A phenylalanine sat in the middle of the site, on a helix of the target, an IrrE N-terminal-like domain-containing protein from Pseudomonadota. Facing it was a 64-residue minibinder. The structures and binding effects were all computed, not measured, and may be mistaken.

The target: MNYSAPSPCGLPKAVVDKFASDVAAHFGYQPGDELSSIVAKLGGRILSQNILDFGRFSSGSIRIEREGSFEILLASHTGRLRDRFTIAHELGHYFLHFIYAKRNGAQIERMEALRYGSGQVEWEANWFAAGFLMPASAFREAHASMSGSIARVADRFGVSSEAANIRAQYLGLAA

The starting binder: MPDYDDIEALLKTFDNREDKLLALLFIAAAEADPEAAERFMKFLKNGKNPEDIEKVKKFLKKKR

In silico complex, binder last:
Amino acid sequence: MNYSAPSPCGLPKAVVDKFASDVAAHFGYQPGDELSSIVAKLGGRILSQNILDFGRFSSGSIRIEREGSFEILLASHTGRLRDRFTIAHELGHYFLHFIYAKRNGAQIERMEALRYGSGQVEWEANWFAAGFLMPASAFREAHASMSGSIARVADRFGVSSEAANIRAQYLGLAA
Amino acid sequence: MPDYDDIEALLKTFDNREDKLLALLFIAAAEADPEAAERFMKFLKNGKNPEDIEKVKKFLKKKR
């Protein structure tokens, strides 16, 4: 019953970003859409951690089985926007650290992302989440049409104002 | 910027989800970092049919 930990995929940020946006488009994701249907389409499901499971501190994890089915575990008291980013983050582990890694020669049967993980593996999953939820072209168009209002853009994409502001900065958009 | 209708037509020629996702990755790399795309093609160890890789290369050439 051994689950491998994820290893960095080594893809450049710009590649991960564009790939995440293309994946979102391929599965028909529109800004602000619910993520549960995409997770189900991929063979996964979303579970809430029971508060009585005291001793877990991370706000999410993913466990992927040999046949490719998976479970995303959300913390029980996180808000909707936090949960959306967490789900997209865990999909980053699915696409980059399981699917791509196996096709790139990794010997992975079952994988579980660390609840307390840090470093490049987590940066890569965050890059994926940002590109998935906030595709660069759609984000630029919304930012322009909304006169640079971070609050309105954040609402459109179903993300926090902090996430939208970070995205605008990375895309070189004026505040 | 790629035309997603053209990308979807290309992806329909692949047999499974993993091959489609790999094709999307190559397209993303070629657009965002062409040097990285070349490196990653050279480092693929498993699974890719040379004809599948050639389909993606021809697709990318047409878009330019």

That phenylalanine was F19. The binder's second helix lay across it with L24, L25 and A28, while binder E31 and D19 formed salt bridges with target K18 and R103, respectively. This was our first working design, the standard each mutant had to beat.

We began with D19→R/A29→S, which was predicted to confer greatly diminished binding. Binder D19 had paired with target R103, and A29 had rested on target V15. The mutant could not be placed reliably. Like charges may have repelled, or a hydroxyl may have suited valine poorly.

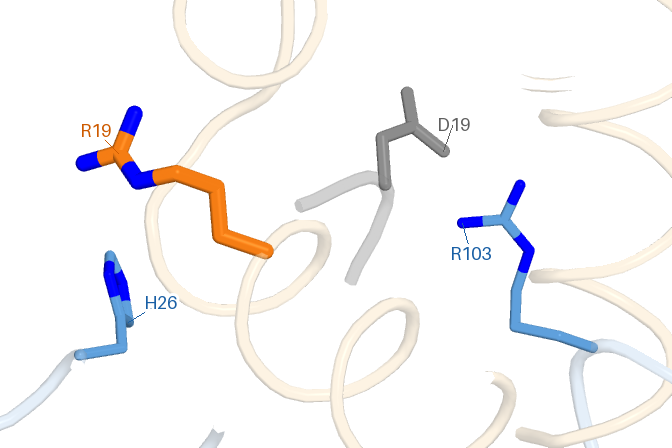
D19→R near target H26 and R103, overlaid on the earlier pose, with old side chains gray, new ones orange and target residues blue. Dashes in these pictures mark polar contacts in a single prediction; the description keeps to bonds found in a majority of the models.

According to the prediction, Y4→K/E8→G made the binder worse at holding the target. Y4 had hydrogen-bonded to target D22 and lain against A25, and E8 had hydrogen-bonded to target H26. The new pose was uncertain, but glycine offers no side chain for that bond and tends to loosen helices.

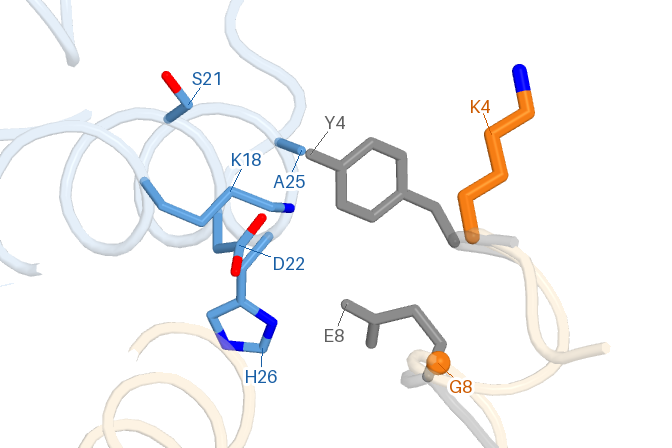
Y4→K/E8→G with target K18, S21, D22, A25 and H26.

Modelled binding after E31→R was weaker. Reversing the charge traded a salt bridge with target K18 for one with target D22, and binder P2 lost touch with K18. Apparently the two bridges were not interchangeable.

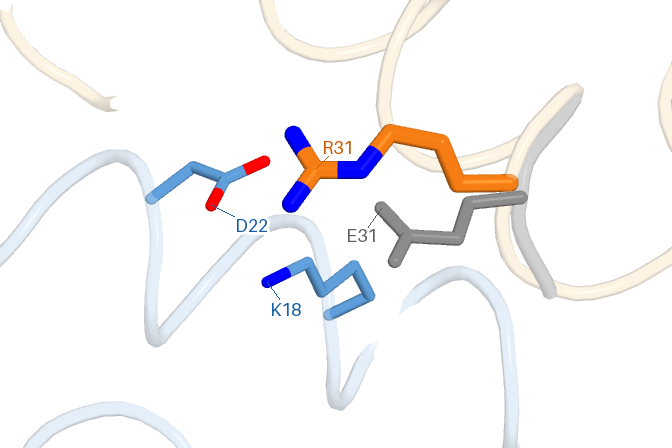
E31→R with target K18 and D22.

Against the working design, D33→N lost heavily on predicted affinity. This loop residue had only grazed target P12 and V15, and the mutant had no dependable pose. Such light contacts did not explain the loss.

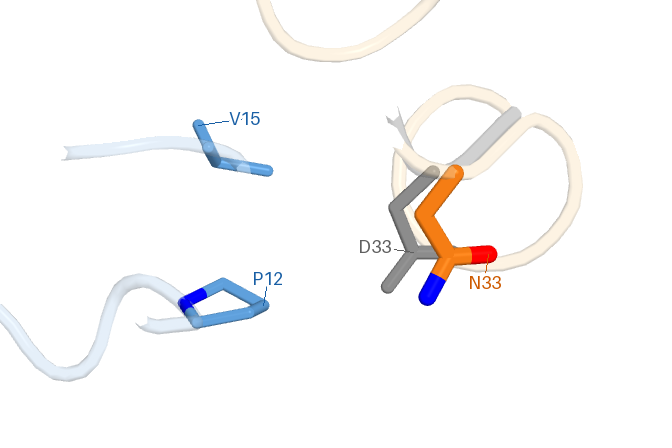
D33→N with target P12 and V15.

L25→F was predicted to be detrimental to binding. Leucine had nestled against target L11, F19 and Y100. Phenylalanine kept those neighbours and reached L96 too, so perhaps the rigid ring fitted this hollow less comfortably.

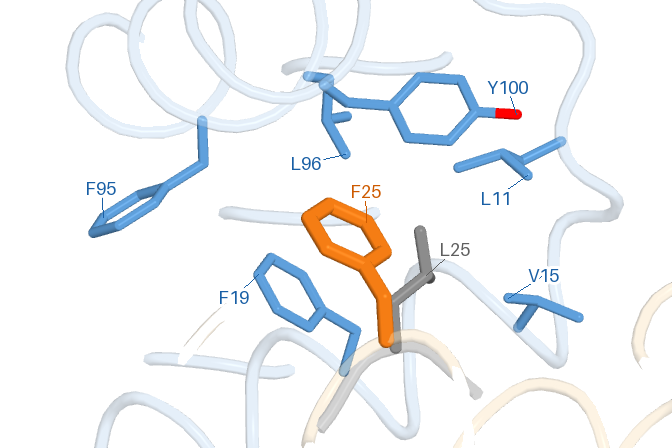
L25→F among target L11, V15, F19, F95, L96 and Y100.

L24→F/F43→S conferred much poorer computed binding. L24 had pressed against target F19, D22, V23 and H26, while F43 had brushed target N104. With no trustworthy pose, crowding at 24 and lost support within the binder at 43 both remained possible.

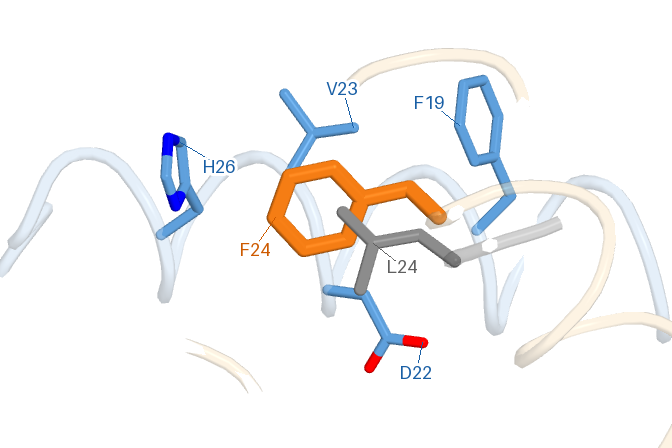
L24→F with target F19, D22, V23 and H26.

Y4→Q/L24→I, the prediction said, made the binder better at holding the target, and this became the working design. Glutamine gave up tyrosine's hydrogen bond to target D22 and only skimmed A25 and H26. Isoleucine kept target F19, D22 and H26 but let go of V23, and binder P2 left target K18. Those losses did not account for the gain, and neither substitution could be credited separately.

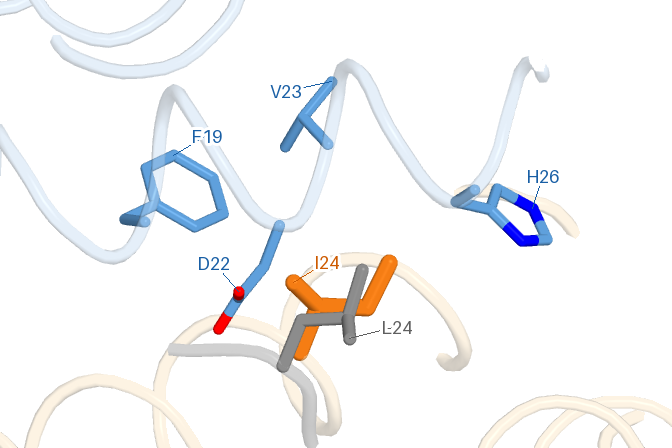
L24→I with target F19, D22, V23 and H26.

Predicted binding after L21→F was stronger, so we carried it forward. Leucine had reached only target F95, whereas phenylalanine also met target F27 and L42. The ring probably filled spare room in a hydrophobic patch, where aromatic neighbours suited it.

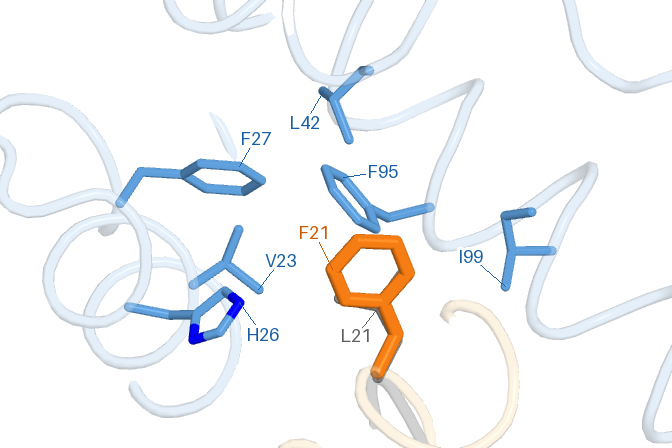
L21→F among target V23, H26, F27, L42, F95 and I99.

The E18→Y/A28→Q mutant lost by a wide margin on computed affinity. Binder E18 had leaned on target I99 and formed a salt bridge with K102, and A28 had tucked against target K18 and F19. No reliable pose emerged. Removing the charge or overfilling alanine's space could have been responsible.

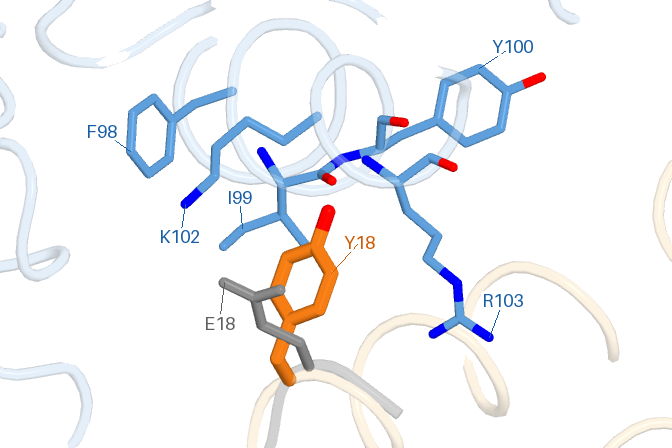
E18→Y, overlaid on the earlier pose, with target F98, I99, Y100, K102 and R103.

A36→E was predicted to be roughly neutral, and we left it behind. Alanine had faintly touched target P12 and V15. Glutamate settled against P12, but binder R17 lost its hydrogen bond to the backbone of target L42. The changes may have cancelled, or mattered little.

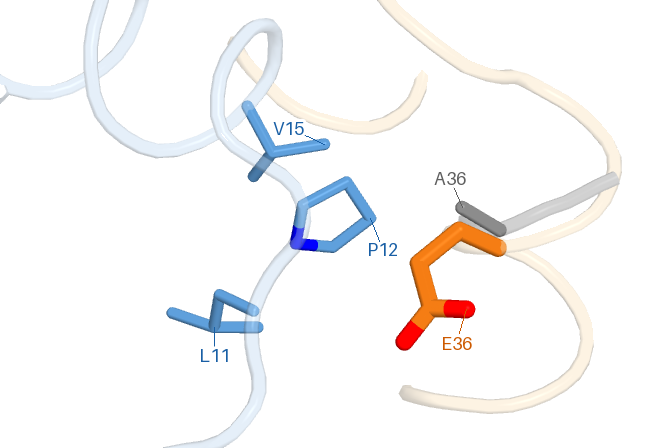
A36→E with target L11, P12 and V15.

D33→M/F43→Y conferred sharply diminished binding in the model. D33 had grazed target V15, and F43 had rested on target N104. Neither replacement kept a steady contact, while binder L11 slipped off target H26 and binder A32 off V15. Both substitutions tried at 33 removed its charge, hinting that aspartate supported the loop, though here tyrosine could also have been to blame.

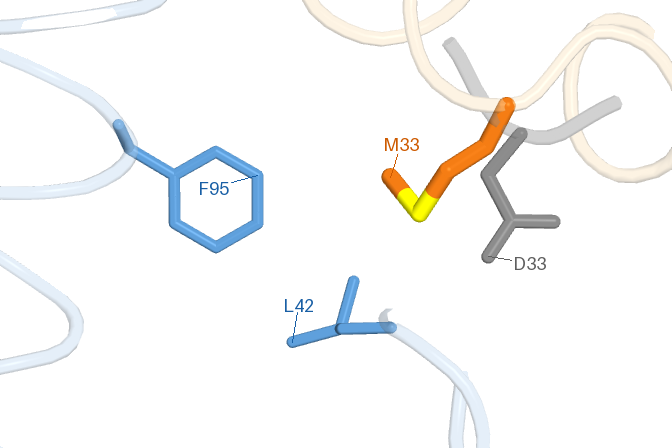
D33→M with target L42 and F95, the old binder overlaid on the new pose.

By prediction, R17→M/A28→S left the binder about as good at holding the target, and was not kept. Methionine still touched target L42 but lacked arginine's hydrogen bonds to the K41 and L42 backbone. Serine retained alanine's contacts with target K18 and F19 and added a hydrogen bond to D22, while binder A32 gained K18. A gain may have offset a loss.

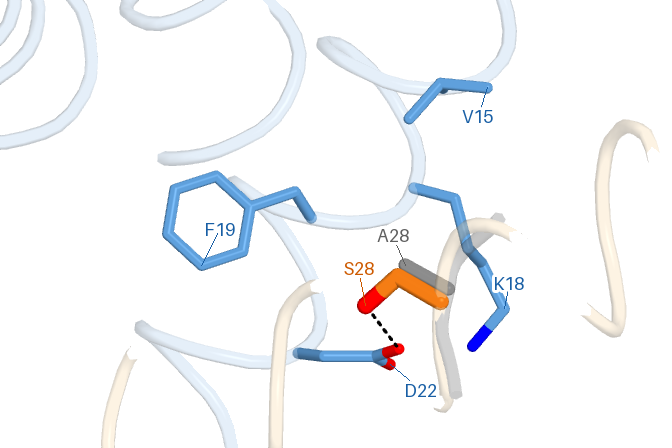
A28→S with target V15, K18, F19 and D22.

Computed binding after A28→S/F40→M was stronger, making this the working design. Serine again hydrogen-bonded to target D22 and A32 again reached target K18, now with binder R17 intact. Methionine kept phenylalanine's contact with target L11 but not Y100. The new hydrogen bond was a plausible reason for the gain, although serine was never tested alone.

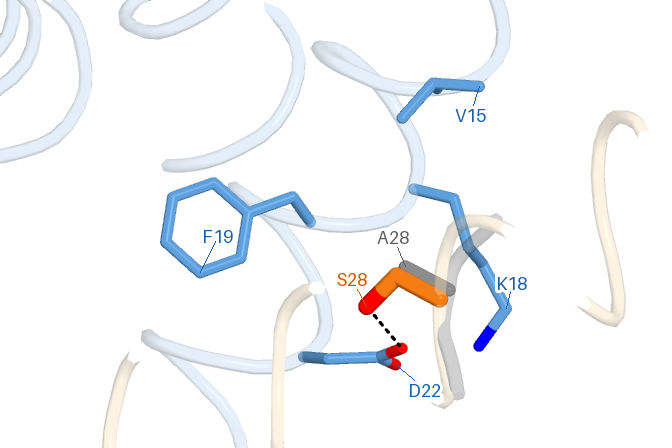
A28→S with target V15, K18, F19 and D22.

L22→F/S28→T lost badly on predicted affinity. Binder 22 added target Y100 to its contact with R103, and threonine kept serine's partners while adding target V15. Elsewhere, binder E18 shifted its packing from target I99 to K102 and F21 gained target V23, but A29 and A32 lost target V15 and A14, respectively. The extra bulk at either position may have nudged the helix out of its seat.

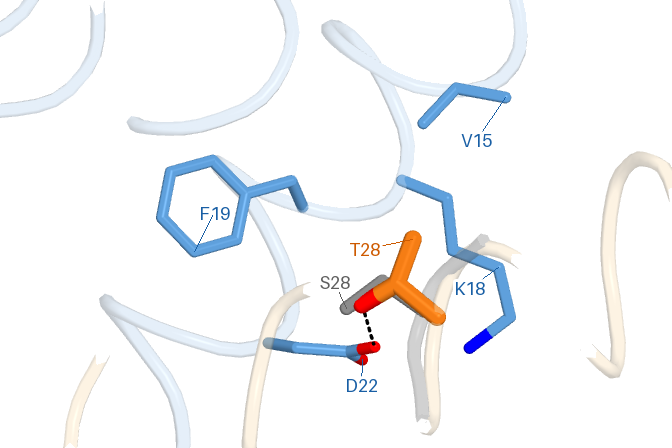
S28→T with target V15, K18, F19 and D22.

G47→N was predicted to be essentially neutral, and was set aside. Neither residue at this spot in the third helix made lasting contact with the target.

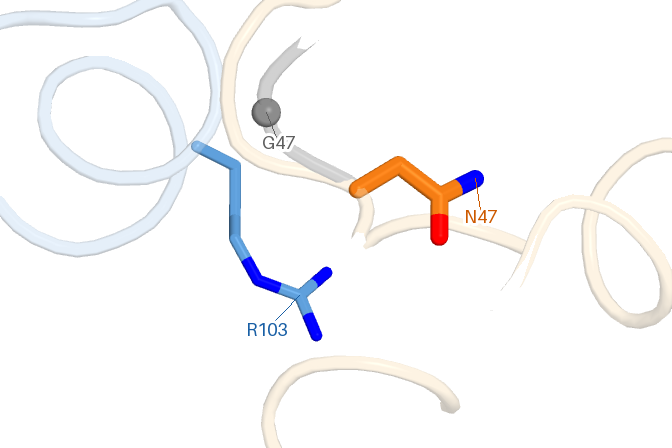
G47→N near target R103.

A9→E likewise conferred no real change in modelled binding, and was not retained. This first-helix position stayed clear of the target, so the new charge had no partner there.

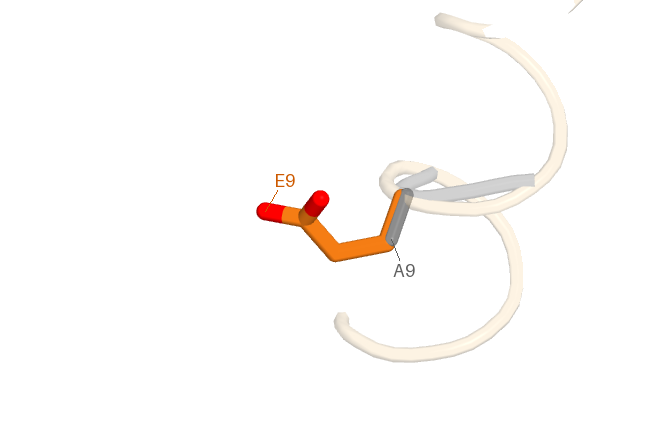
A9→E, with no target residue close enough to draw.

According to the prediction, A32→V/M40→I made the binder no better or worse at holding the target, so the working design stood. Valine touched target A14, V15 and K18, as alanine had, and isoleucine took over methionine's contact with target L11. Binder D33 gained target V15, while L44 lost target N104.

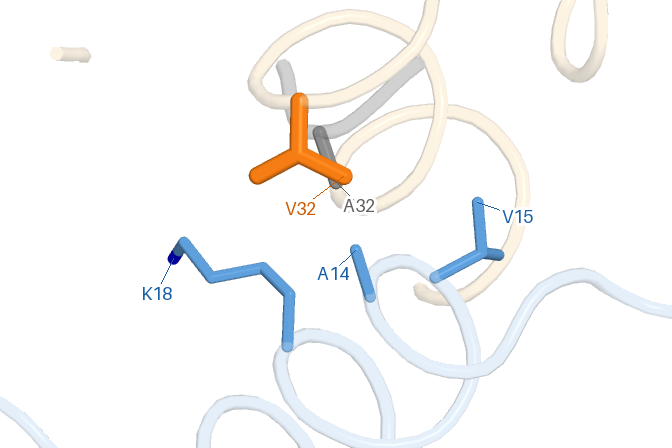
A32→V with target A14, V15 and K18.

Predicted binding after A32→V alone was also about the same, and we kept alanine. The target neighbours remained A14, V15 and K18. This position seemed to accept either small hydrophobic residue, which suggested that M40→I had made little difference too.

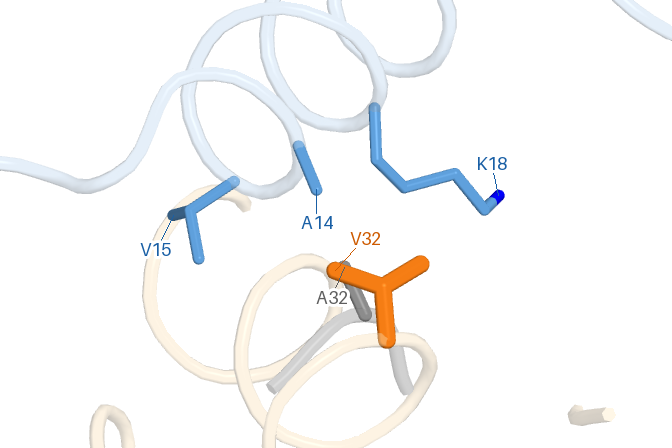
A32→V on its own, with target A14, V15 and K18.

The best design therefore carried Y4→Q/L21→F/L24→I/A28→S/F40→M. It had a confidently modelled interface and was predicted to bind far better than the start.

Its sequence: MPDQDDIEALLKTFDNREDKFLAILFISAAEADPEAAERMMKFLKNGKNPEDIEKVKKFLKKKR

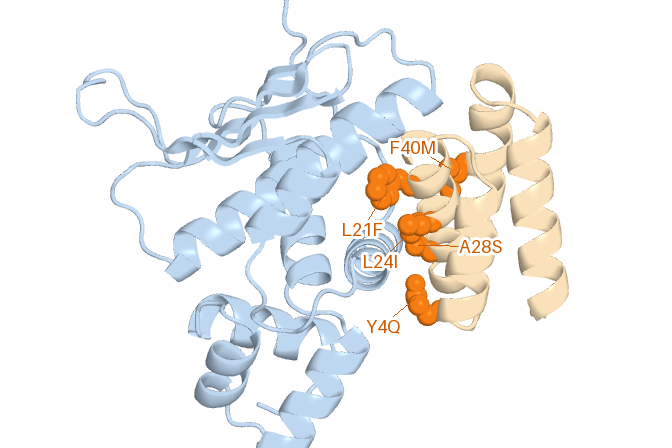
The final complex, target pale blue and binder pale orange, with side chains that differ from the start as orange spheres.

So what did this target want? The predictions favoured a binder whose second helix carried hydrophobic side chains of well-matched size. That meant phenylalanine at 21 against target F27, L42 and F95, with isoleucine at 24 and leucine at 25 around target F19. Small residues lined the rest: serine at 28 bonding to target D22, alanine at 29, and alanine or valine at 32.

Around that core, the favoured designs kept acids at binder 18 and 19 for target K102 and R103, and at 31 for target K18. Binder E8 bonded to target H26, and R17 to the backbone of target K41 and L42, though most of these polar roles were never tested singly.

The predictions argued against a ring at binder 25, a charge reversal at 31 and replacing D33. Less certainly, since these came in pairs, they discouraged removing the acids at 8, 18 or 19, adding bulk at 22, 24 or 28, and replacing A29 or F43. Reaching more of the target helped the modelled binding only when the side chain also seemed to fit.